Researcher: The target is ketosteroid isomerase from Sphingomonadales, with this sequence: MGRQDVRGIAADYAALMAAGHMDQAALKYWHEDIATFEAVPGEHAETRGRAETAAKAEWWAANHEIHGFRSEGPFVNGDSFLIVMDLDVTPNGGARTHVREIVGYKVAGGKVVEERYYY
The binder is a nanobody, and the starting design reads: EVQLLESGGGLVQPGGSLRLSCAASGRTISGYTLAWFRQAPGKERELVSEINKDGSTNYADSVKGRFTISRDNSKNTLYLQMNSLKPEDTAVYYCNAVRVLGMRTSNYWGQGTLVTVSS

Predicted complex (target, then binder):
């Protein structure tokens, strides 16, 4: 019986994220039934599966120019880890603004099964 | 929804001063990044100055030391104090309010106020 290496997964996931390689992180770590949850209700507030989750990420990228990204963590507790994200973004045409969020990840069977955003 | 209404534009001689105001209605602006943009005839709209919700500011190089952005959240109003005005400051000035809250992006614009600097 193999134990999942949550500290190793979190470290690699965070490193891929910091390098801007989210496609690689998704390929390597997203469970096919990954679920994501935003902190407020609305469109894209909940996604199920890789396709919906990728579509959310693509929508974000199409509607924002990212100027900078920094992260703190990962902070590991049991089968979960958190990353604090700081982004400098311009929504199309407007002022540049700073966004700070926490994302929580659940790991099962060596895969990320849940992302939950706090803001 | 936020509506933004600029005022304070007009005709002024080189070396003069004007103070622009942007009154917001519909929602409080306290959670928004606020900015002034300007568009001169035949040119693209450009950032003049921005002020974040924590009060930190940025200025275009062309206006540093001459213009001061400020906000008064209790009056739901953004200001631009413009000193030592030059003919190249002639433009329509627009107020902008931006908030990014997860998947909810708000990007509001006013109708603009004309500033003409001419002898």
């Amino acid at each position: 019986m193999g134990r999942q290496d949550v500290r190793g997964i979190a470290a690699d996931y965070a490193a891929l994220m910091a390098a801007g390689h989210m496609d690689q992180a998704a390929l390597k770590y997203w469970h096919e039934d990954i679920a994501t949850f935003e902190a407020v209700p609305g469109e894209h507030a909940e996604t199920r599966g890789r396709a919906e989750t990728a579509a959310k990420a693509e929508w974000w990228a199409a509607n924002h120019e990212i100027h900078g990204f920094r992260s703190e963590g990962p902070f590991v507790n049991g089968d979960s880890f958190l990353i604090v994200m700081d982004l400098d973004v311009t929504p199309n045409g407007g002022a540049r603004t700073h966004v700070r969020e926490i994302v929580g990840y659940k790991v099962a069977g060596g895969k990320v099964v849940e992302e939950r955003y706090y803001y | 929804e936020v509506q933004l209404l600029e005022s304070g534009g007009g005709l002024v001689q080189p070396g003069g001063s004007l103070r622009l105001s942007c009154a917001a209605s519909g929602r409080t602006i306290s959670g928004y990044t606020l900015a002034w943009f300007r568009q001169a005839p035949g040119k693209e709209r450009e950032l003049v100055s921005e002020i974040n919700k924590d009060g930190s500011t940025n200025y275009a190089d062309s206006v540093k030391g001459r213009f001061t952005i400020s906000r008064d959240n209790s009056k739901n109003t953004l200001y631009l104090q413009m000193n030592s005005l030059k003919p190249e400051d002639t433009a329509v000035y627009y107020c902008n309010a931006v908030r990014v809250l997860g998947m909810r992006t708000s990007n509001y614009w006013g109708q603009g106020t004309l500033v003409t600097v001419s002898s």
Residues are numbered straight along each chain. Structures and outcomes here are all computed, not measured: each swap's effect is inferred from how well a structure prediction model rates the interface. Imagine a version of this binder that differs only by G102F. How would its affinity for the target compare?

Modeller: Much lower, by prediction. G102 sits in CDR3, the binder's third variable loop, and lies close to the target's E38, W60, E101 and Y119 with only slight contact. With F102 the model no longer settles on a trustworthy placement, so there are no new contacts to read. A likely reason is size: a large ring has to fit where glycine has no side chain. The starting design stays the working design.

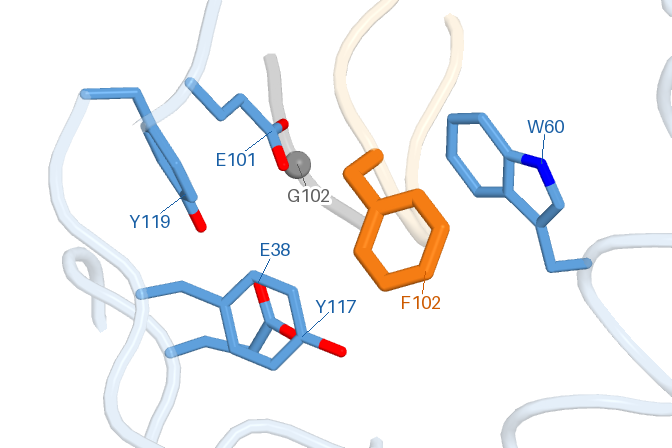
G102F laid onto the earlier design's pose, with the old side chain in gray, the new one in orange and the target's E38, W60, E101, Y117 and Y119 in blue. Only one of the repeated predictions is pictured each time, with dashes for its possible hydrogen bonds; the description keeps to bonds found in a majority of the models.

Researcher: Does the V98L variant hold on to the target more tightly?

Modeller: Seemingly not; its predicted grip loosens severely. V98, also in CDR3, rests against the target's P91, G94, A95 and T97, a small, mostly nonpolar patch. L98 is just as greasy, yet the predicted complex loses its definition. Perhaps the extra bulk is the trouble, since the polarity hardly changes. The swap is dropped.

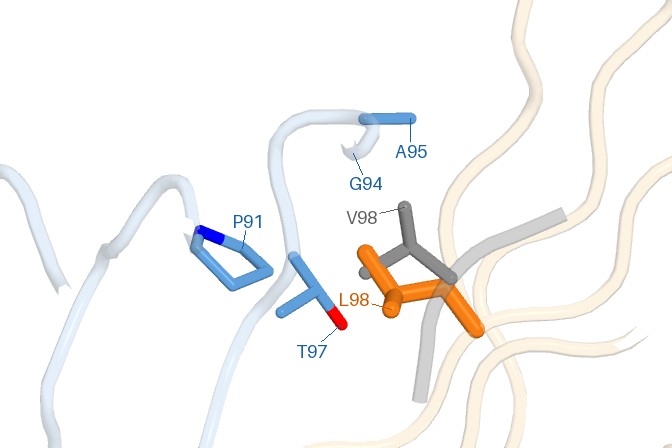
V98L beside the target's P91, G94, A95 and T97.

Researcher: In a hypothetical where the working design acquires R104K, which direction would binding move?

Modeller: Probably nowhere; the prediction stays flat. R104 is a CDR3 residue lying against the target's V40, and K104 only grazes that same valine. Both side chains are long and positively charged, which may be why so little changes. With no gain to keep, R104 stays.

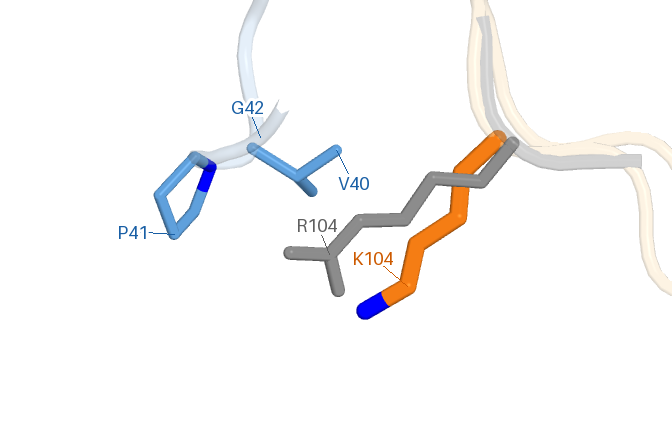
R104K near the target's V40, P41 and G42.

Researcher: Up, down, or flat: binding after N96Y and V100L together?

Modeller: Down, and by a wide margin in the prediction. In the working design, the side chain of N96 hydrogen-bonds to the backbone of the target's A95, while V100 packs against H64, P91, T97 and V99. Both are CDR3 residues. With the two swaps in place, neither contact set can be read with confidence. Both new side chains are larger, which may strain the fit, but the pair can't show which one does the harm. Neither is carried forward.

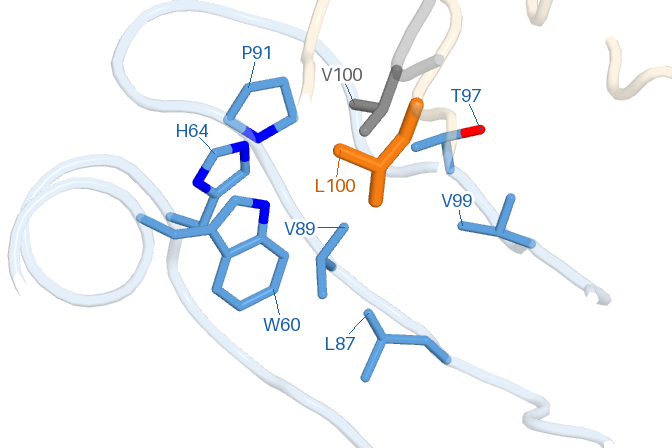
V100L, from the design that also carries N96Y, near the target's W60, H64, L87, V89, P91, T97 and V99.

Researcher: Imagine the working design changed only by L101Y. How would its affinity compare?

Modeller: Higher, by prediction. L101 in CDR3 packs on the target's Y119, and Y101 keeps that contact. The rest of the loop shifts: V100 now reaches V89, and M103 gains Y117 and a hydrogen bond from its own backbone to E38, while giving up its packing on E38 and H44. F37, in the framework, loses G94. Tyrosine adds a polar group while still covering Y119, which may suit this spot. L101Y is kept, and the working design now carries Y101.

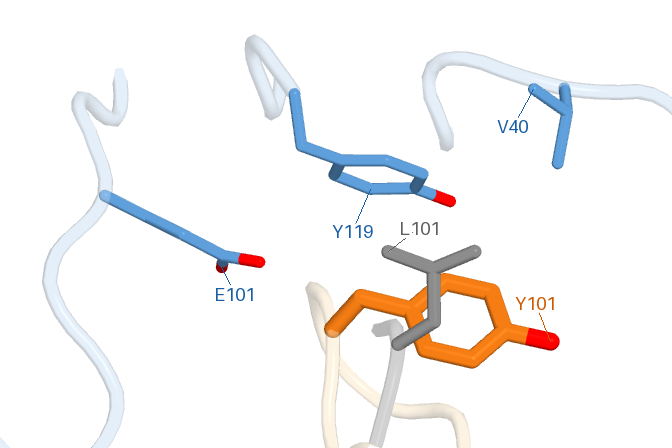
L101Y near the target's V40, E101 and Y119.

Researcher: Does the variant with V100I and M103I hold on more tightly?

Modeller: Seemingly not; its grip is predicted to loosen. V100 packs on the target's V89, P91, T97 and V99, and I100 loses V89. M103 packs on K56, A57, W60 and Y117 and bonds through its backbone to E38. I103 keeps K56 but trades the rest for E38, V40, G42, H44, A45 and W59. More neighbors don't bring a better prediction here. Since all these side chains are nonpolar, shape probably matters more than greasiness, though the pair hides each swap's share. V100 and M103 remain.

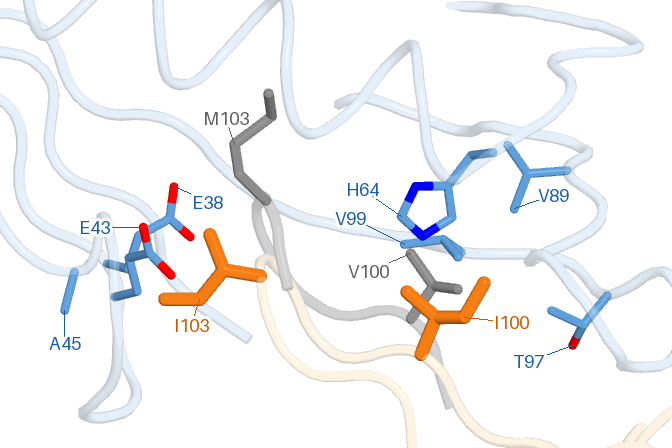
M103I and V100I near the target's E38, E43, A45, H64, V89, T97 and V99.

Researcher: In a hypothetical where the working design acquires V98W, which direction would binding move?

Modeller: Sharply downward, most likely. V98 still covers the target's P91, G94, A95 and T97. Put W98 there and the model can't place the binder reliably. Tryptophan is far bulkier than valine, so crowding is again the plausible explanation, in line with the result for leucine. V98 stays.

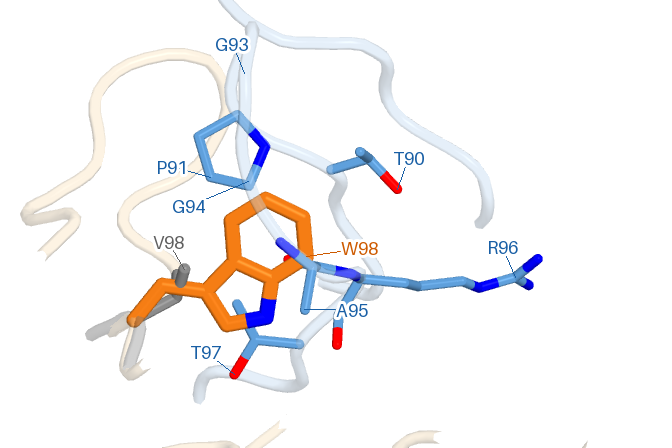
V98W laid onto the earlier design's pose, near the target's T90, P91, G93, G94, A95, R96 and T97.

Researcher: Up, down, or flat: binding after Y101H and R104K?

Modeller: Down, with a large predicted loss. Y101 packs on the target's Y119. R104 now lies against E38 and G42, and its side chain hydrogen-bonds to the backbone of V40 and P41. None of this can be traced in the variant, whose pose is uncertain. R104K looked neutral in the starting design, but the loop has since changed, so the blame can't be pinned on Y101H. The working design keeps Y101 and R104.

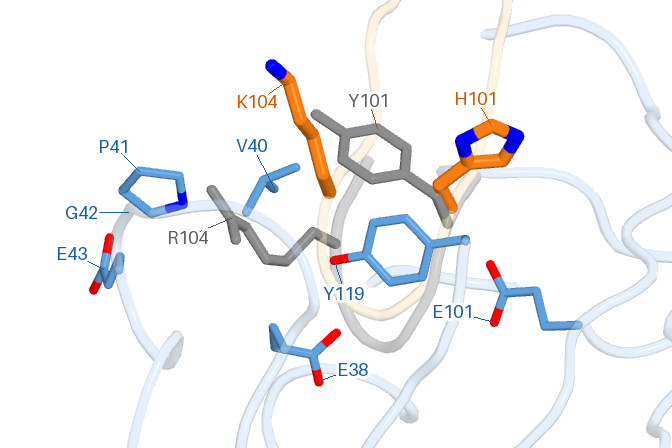
R104K and Y101H near the target's E38, V40, P41, G42, E43, E101 and Y119.

Researcher: Imagine a version that differs from the working design only by N96Y and G102L. How would its affinity compare?

Modeller: Far lower, by prediction. N96 contributes its side-chain hydrogen bond to the backbone of the target's A95, and G102 now offers a hydrogen bond from its own backbone to E101. Both become unreadable once the model loses confidence in the pose. Each swap adds considerable bulk, a possible cause, but this design can't separate them. Both are left out.

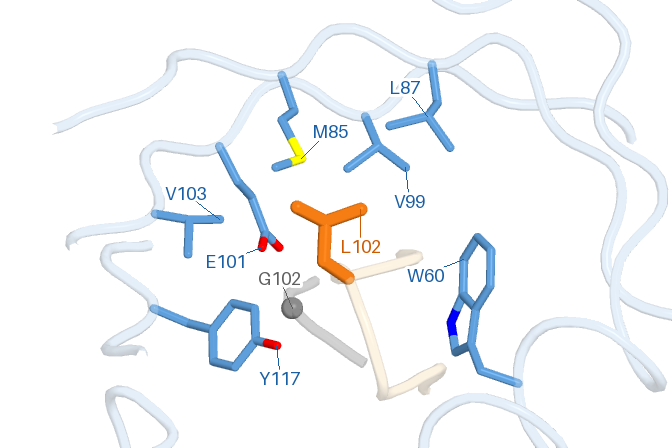
G102L, from the design that also carries N96Y, near the target's W60, M85, L87, V99, E101, V103 and Y117.

Researcher: Does the M103G variant hold on more tightly?

Modeller: Seemingly not; the predicted grip weakens greatly. M103's side chain packs on the target's K56, A57, W60 and Y117. G103 keeps only the backbone hydrogen bond to E38. R104 also loses its contacts with E38, V40 and G42, while new ones, such as K53 bonding to the backbone of H98, don't make up for it. The simplest inference is that removing the side chain leaves a nonpolar gap. M103 stays.

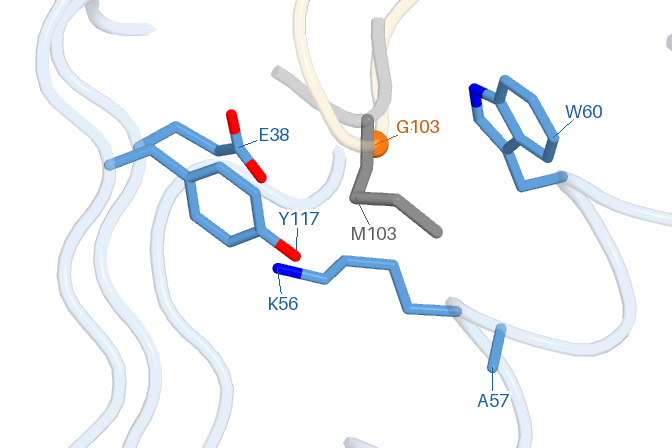
M103G near the target's E38, K56, A57, W60 and Y117.

Researcher: In a hypothetical where the working design acquires G102L alone, which direction would binding move?

Modeller: Steeply downward, most likely. Here G102L is isolated, and it is enough by itself to cost the model its confidence in the pose. The backbone hydrogen bond from G102 to the target's E101 can no longer be relied on. As with phenylalanine, a bulky side chain probably doesn't fit where glycine sits. The glycine stays.

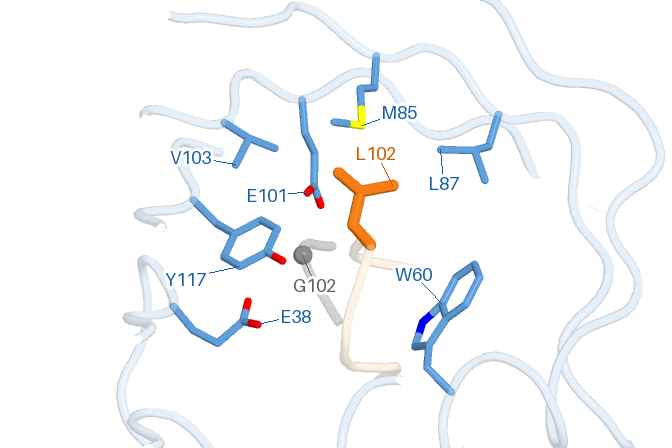
G102L on its own, near the target's E38, W60, M85, L87, E101, V103 and Y117.

Researcher: Up, down, or flat: binding after R104L?

Modeller: Up, by prediction. R104 packs on the target's E38 and G42 and hydrogen-bonds to the backbone of V40 and P41. L104 gives up those hydrogen bonds and the positive charge, packing on E38 and H44 instead. On paper that looks like a loss, so the contacts don't explain the gain. R104L is kept, and the working design now has Y101 and L104.

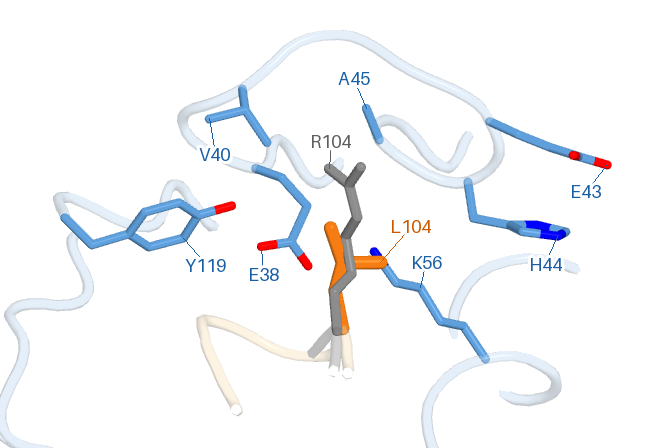
R104L near the target's E38, V40, E43, H44, A45, K56 and Y119.

Researcher: Imagine the working design changed only by T105V. How would its affinity compare?

Modeller: Lower, by prediction. T105, in CDR3, hydrogen-bonds to the target's H64 and packs on P91. V105 is nearly the same size and still packs on both, even adding W59, but it can't make the hydrogen bond. That lost polar link is the likely reason. T105 stays.

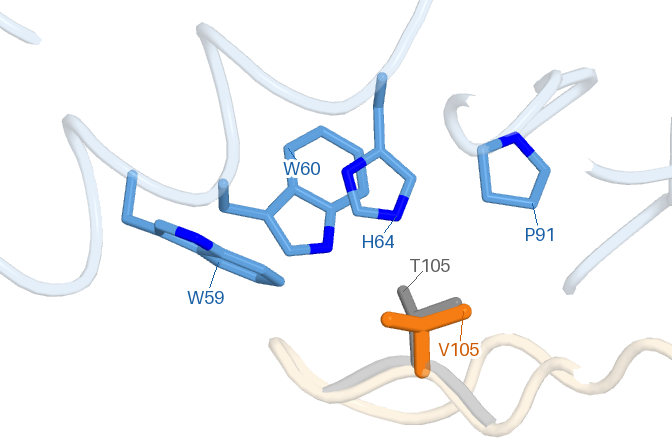
T105V near the target's W59, W60, H64 and P91.

Researcher: Does the N96F variant hold on more tightly?

Modeller: Seemingly not; its predicted grip loosens. N96's hydrogen bond to the backbone of the target's A95 disappears, and F96 packs on G94 and A95 instead. Nearby, V98 loses P91 and G94, though E50 gains a hydrogen bond to the backbone of R96. Phenylalanine has no polar group to replace the lost bond, which probably counts against it. N96 stays.

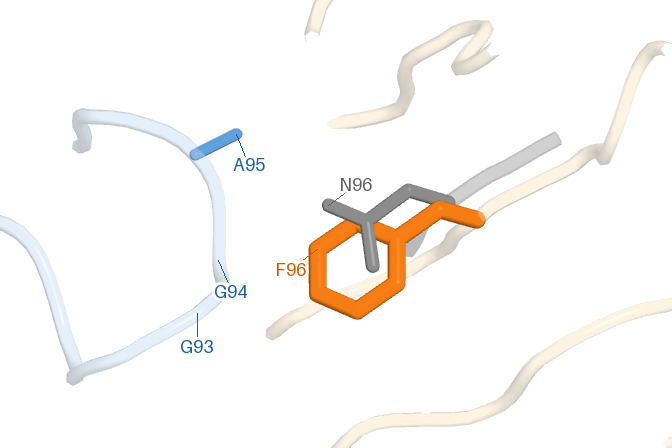
N96F near the target's G93, G94 and A95.

Researcher: In a hypothetical where the working design acquires E50S and Y101Q, which direction would binding move?

Modeller: Upward, most likely. E50, in CDR2, the second variable loop, has only faint contact with the target's A95 and R96, and S50 has no lasting contact at all. Y101 packs on V40 and Y119; Q101 keeps only Y119. Contacts shrink while the prediction improves, so they don't explain it, and the pair can't show which swap helps. Both are kept: the working design now has S50, Q101 and L104.

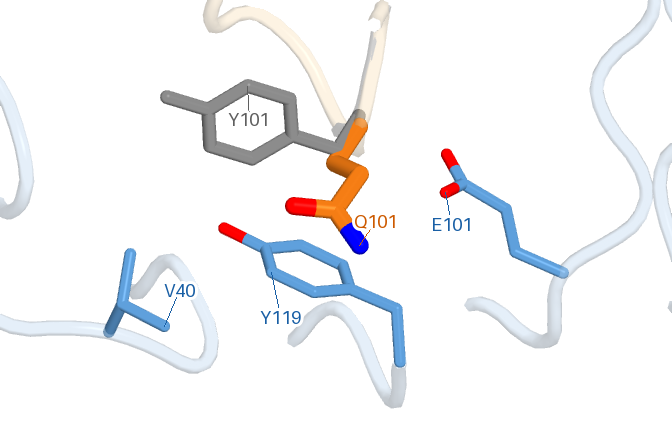
Y101Q, from the design that also carries E50S, near the target's V40, E101 and Y119.

Researcher: Up, down, or flat: binding after G102S and T105N?

Modeller: Down, and heavily, in the prediction. G102's backbone bond to the target's E101 and T105's contacts with H64 and P91 all become uncertain, because the model finds no placement it trusts. Serine is small and asparagine is polar, so neither modest size nor polarity rescues the pair, and the contacts can't say which swap does the damage. Neither is adopted.

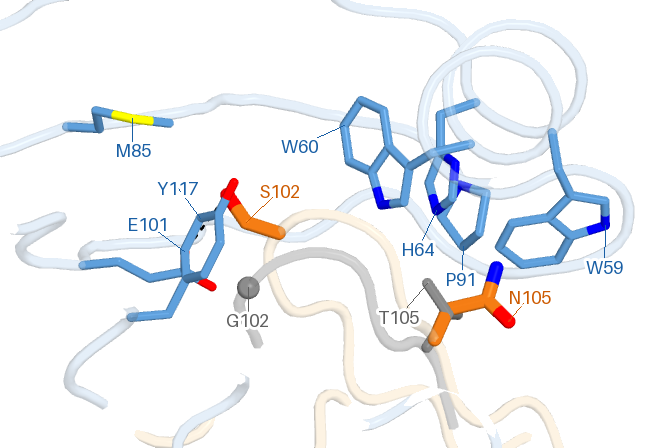
G102S and T105N near the target's W59, W60, H64, M85, P91, E101 and Y117.

Researcher: Which design is the overall best, then?

Modeller: The one carrying E50S, L101Q and R104L relative to the start. It is predicted to bind far better than the starting design, with a confidently modelled interface. Whether it really binds is unknown. Its sequence is: EVQLLESGGGLVQPGGSLRLSCAASGRTISGYTLAWFRQAPGKERELVSSINKDGSTNYADSVKGRFTISRDNSKNTLYLQMNSLKPEDTAVYYCNAVRVQGMLTSNYWGQGTLVTVSS

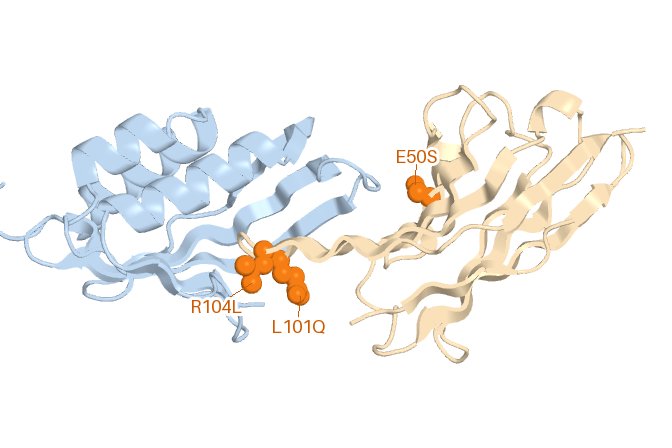
The whole final complex, with the target in pale blue, the binder in pale orange and the side chains that differ from the start as orange spheres.

Researcher: So what does this target want from a binder?

Modeller: The predictions favor a CDR3 that fits closely and keeps a few polar links. At 98, they favor compact valine against the target's P91, G94, A95 and T97; leucine and tryptophan both do badly. At 100, valine also looks best, though its larger replacements were only tried alongside other swaps. At 103, keep methionine to fill the space by K56, A57, W60 and Y117; glycine leaves it empty, and isoleucine did worse in a pair.

At 102, keep glycine. Phenylalanine and leucine each fail alone, and serine failed alongside T105N. At 96, asparagine's side chain should hold the backbone of A95; phenylalanine loses that bond. At 105, threonine serves both H64 and P91, and valine shows that packing alone falls short.

The edge of the site is more forgiving. At 104, leucine is favored over arginine, so a positive charge isn't needed. At 101, tyrosine improves on leucine beside Y119, and glutamine is acceptable there, though its gain came together with E50S. Above all, avoid adding bulk at 98 or 102, and avoid giving up the polar links at 96 and 105 for greasier contact.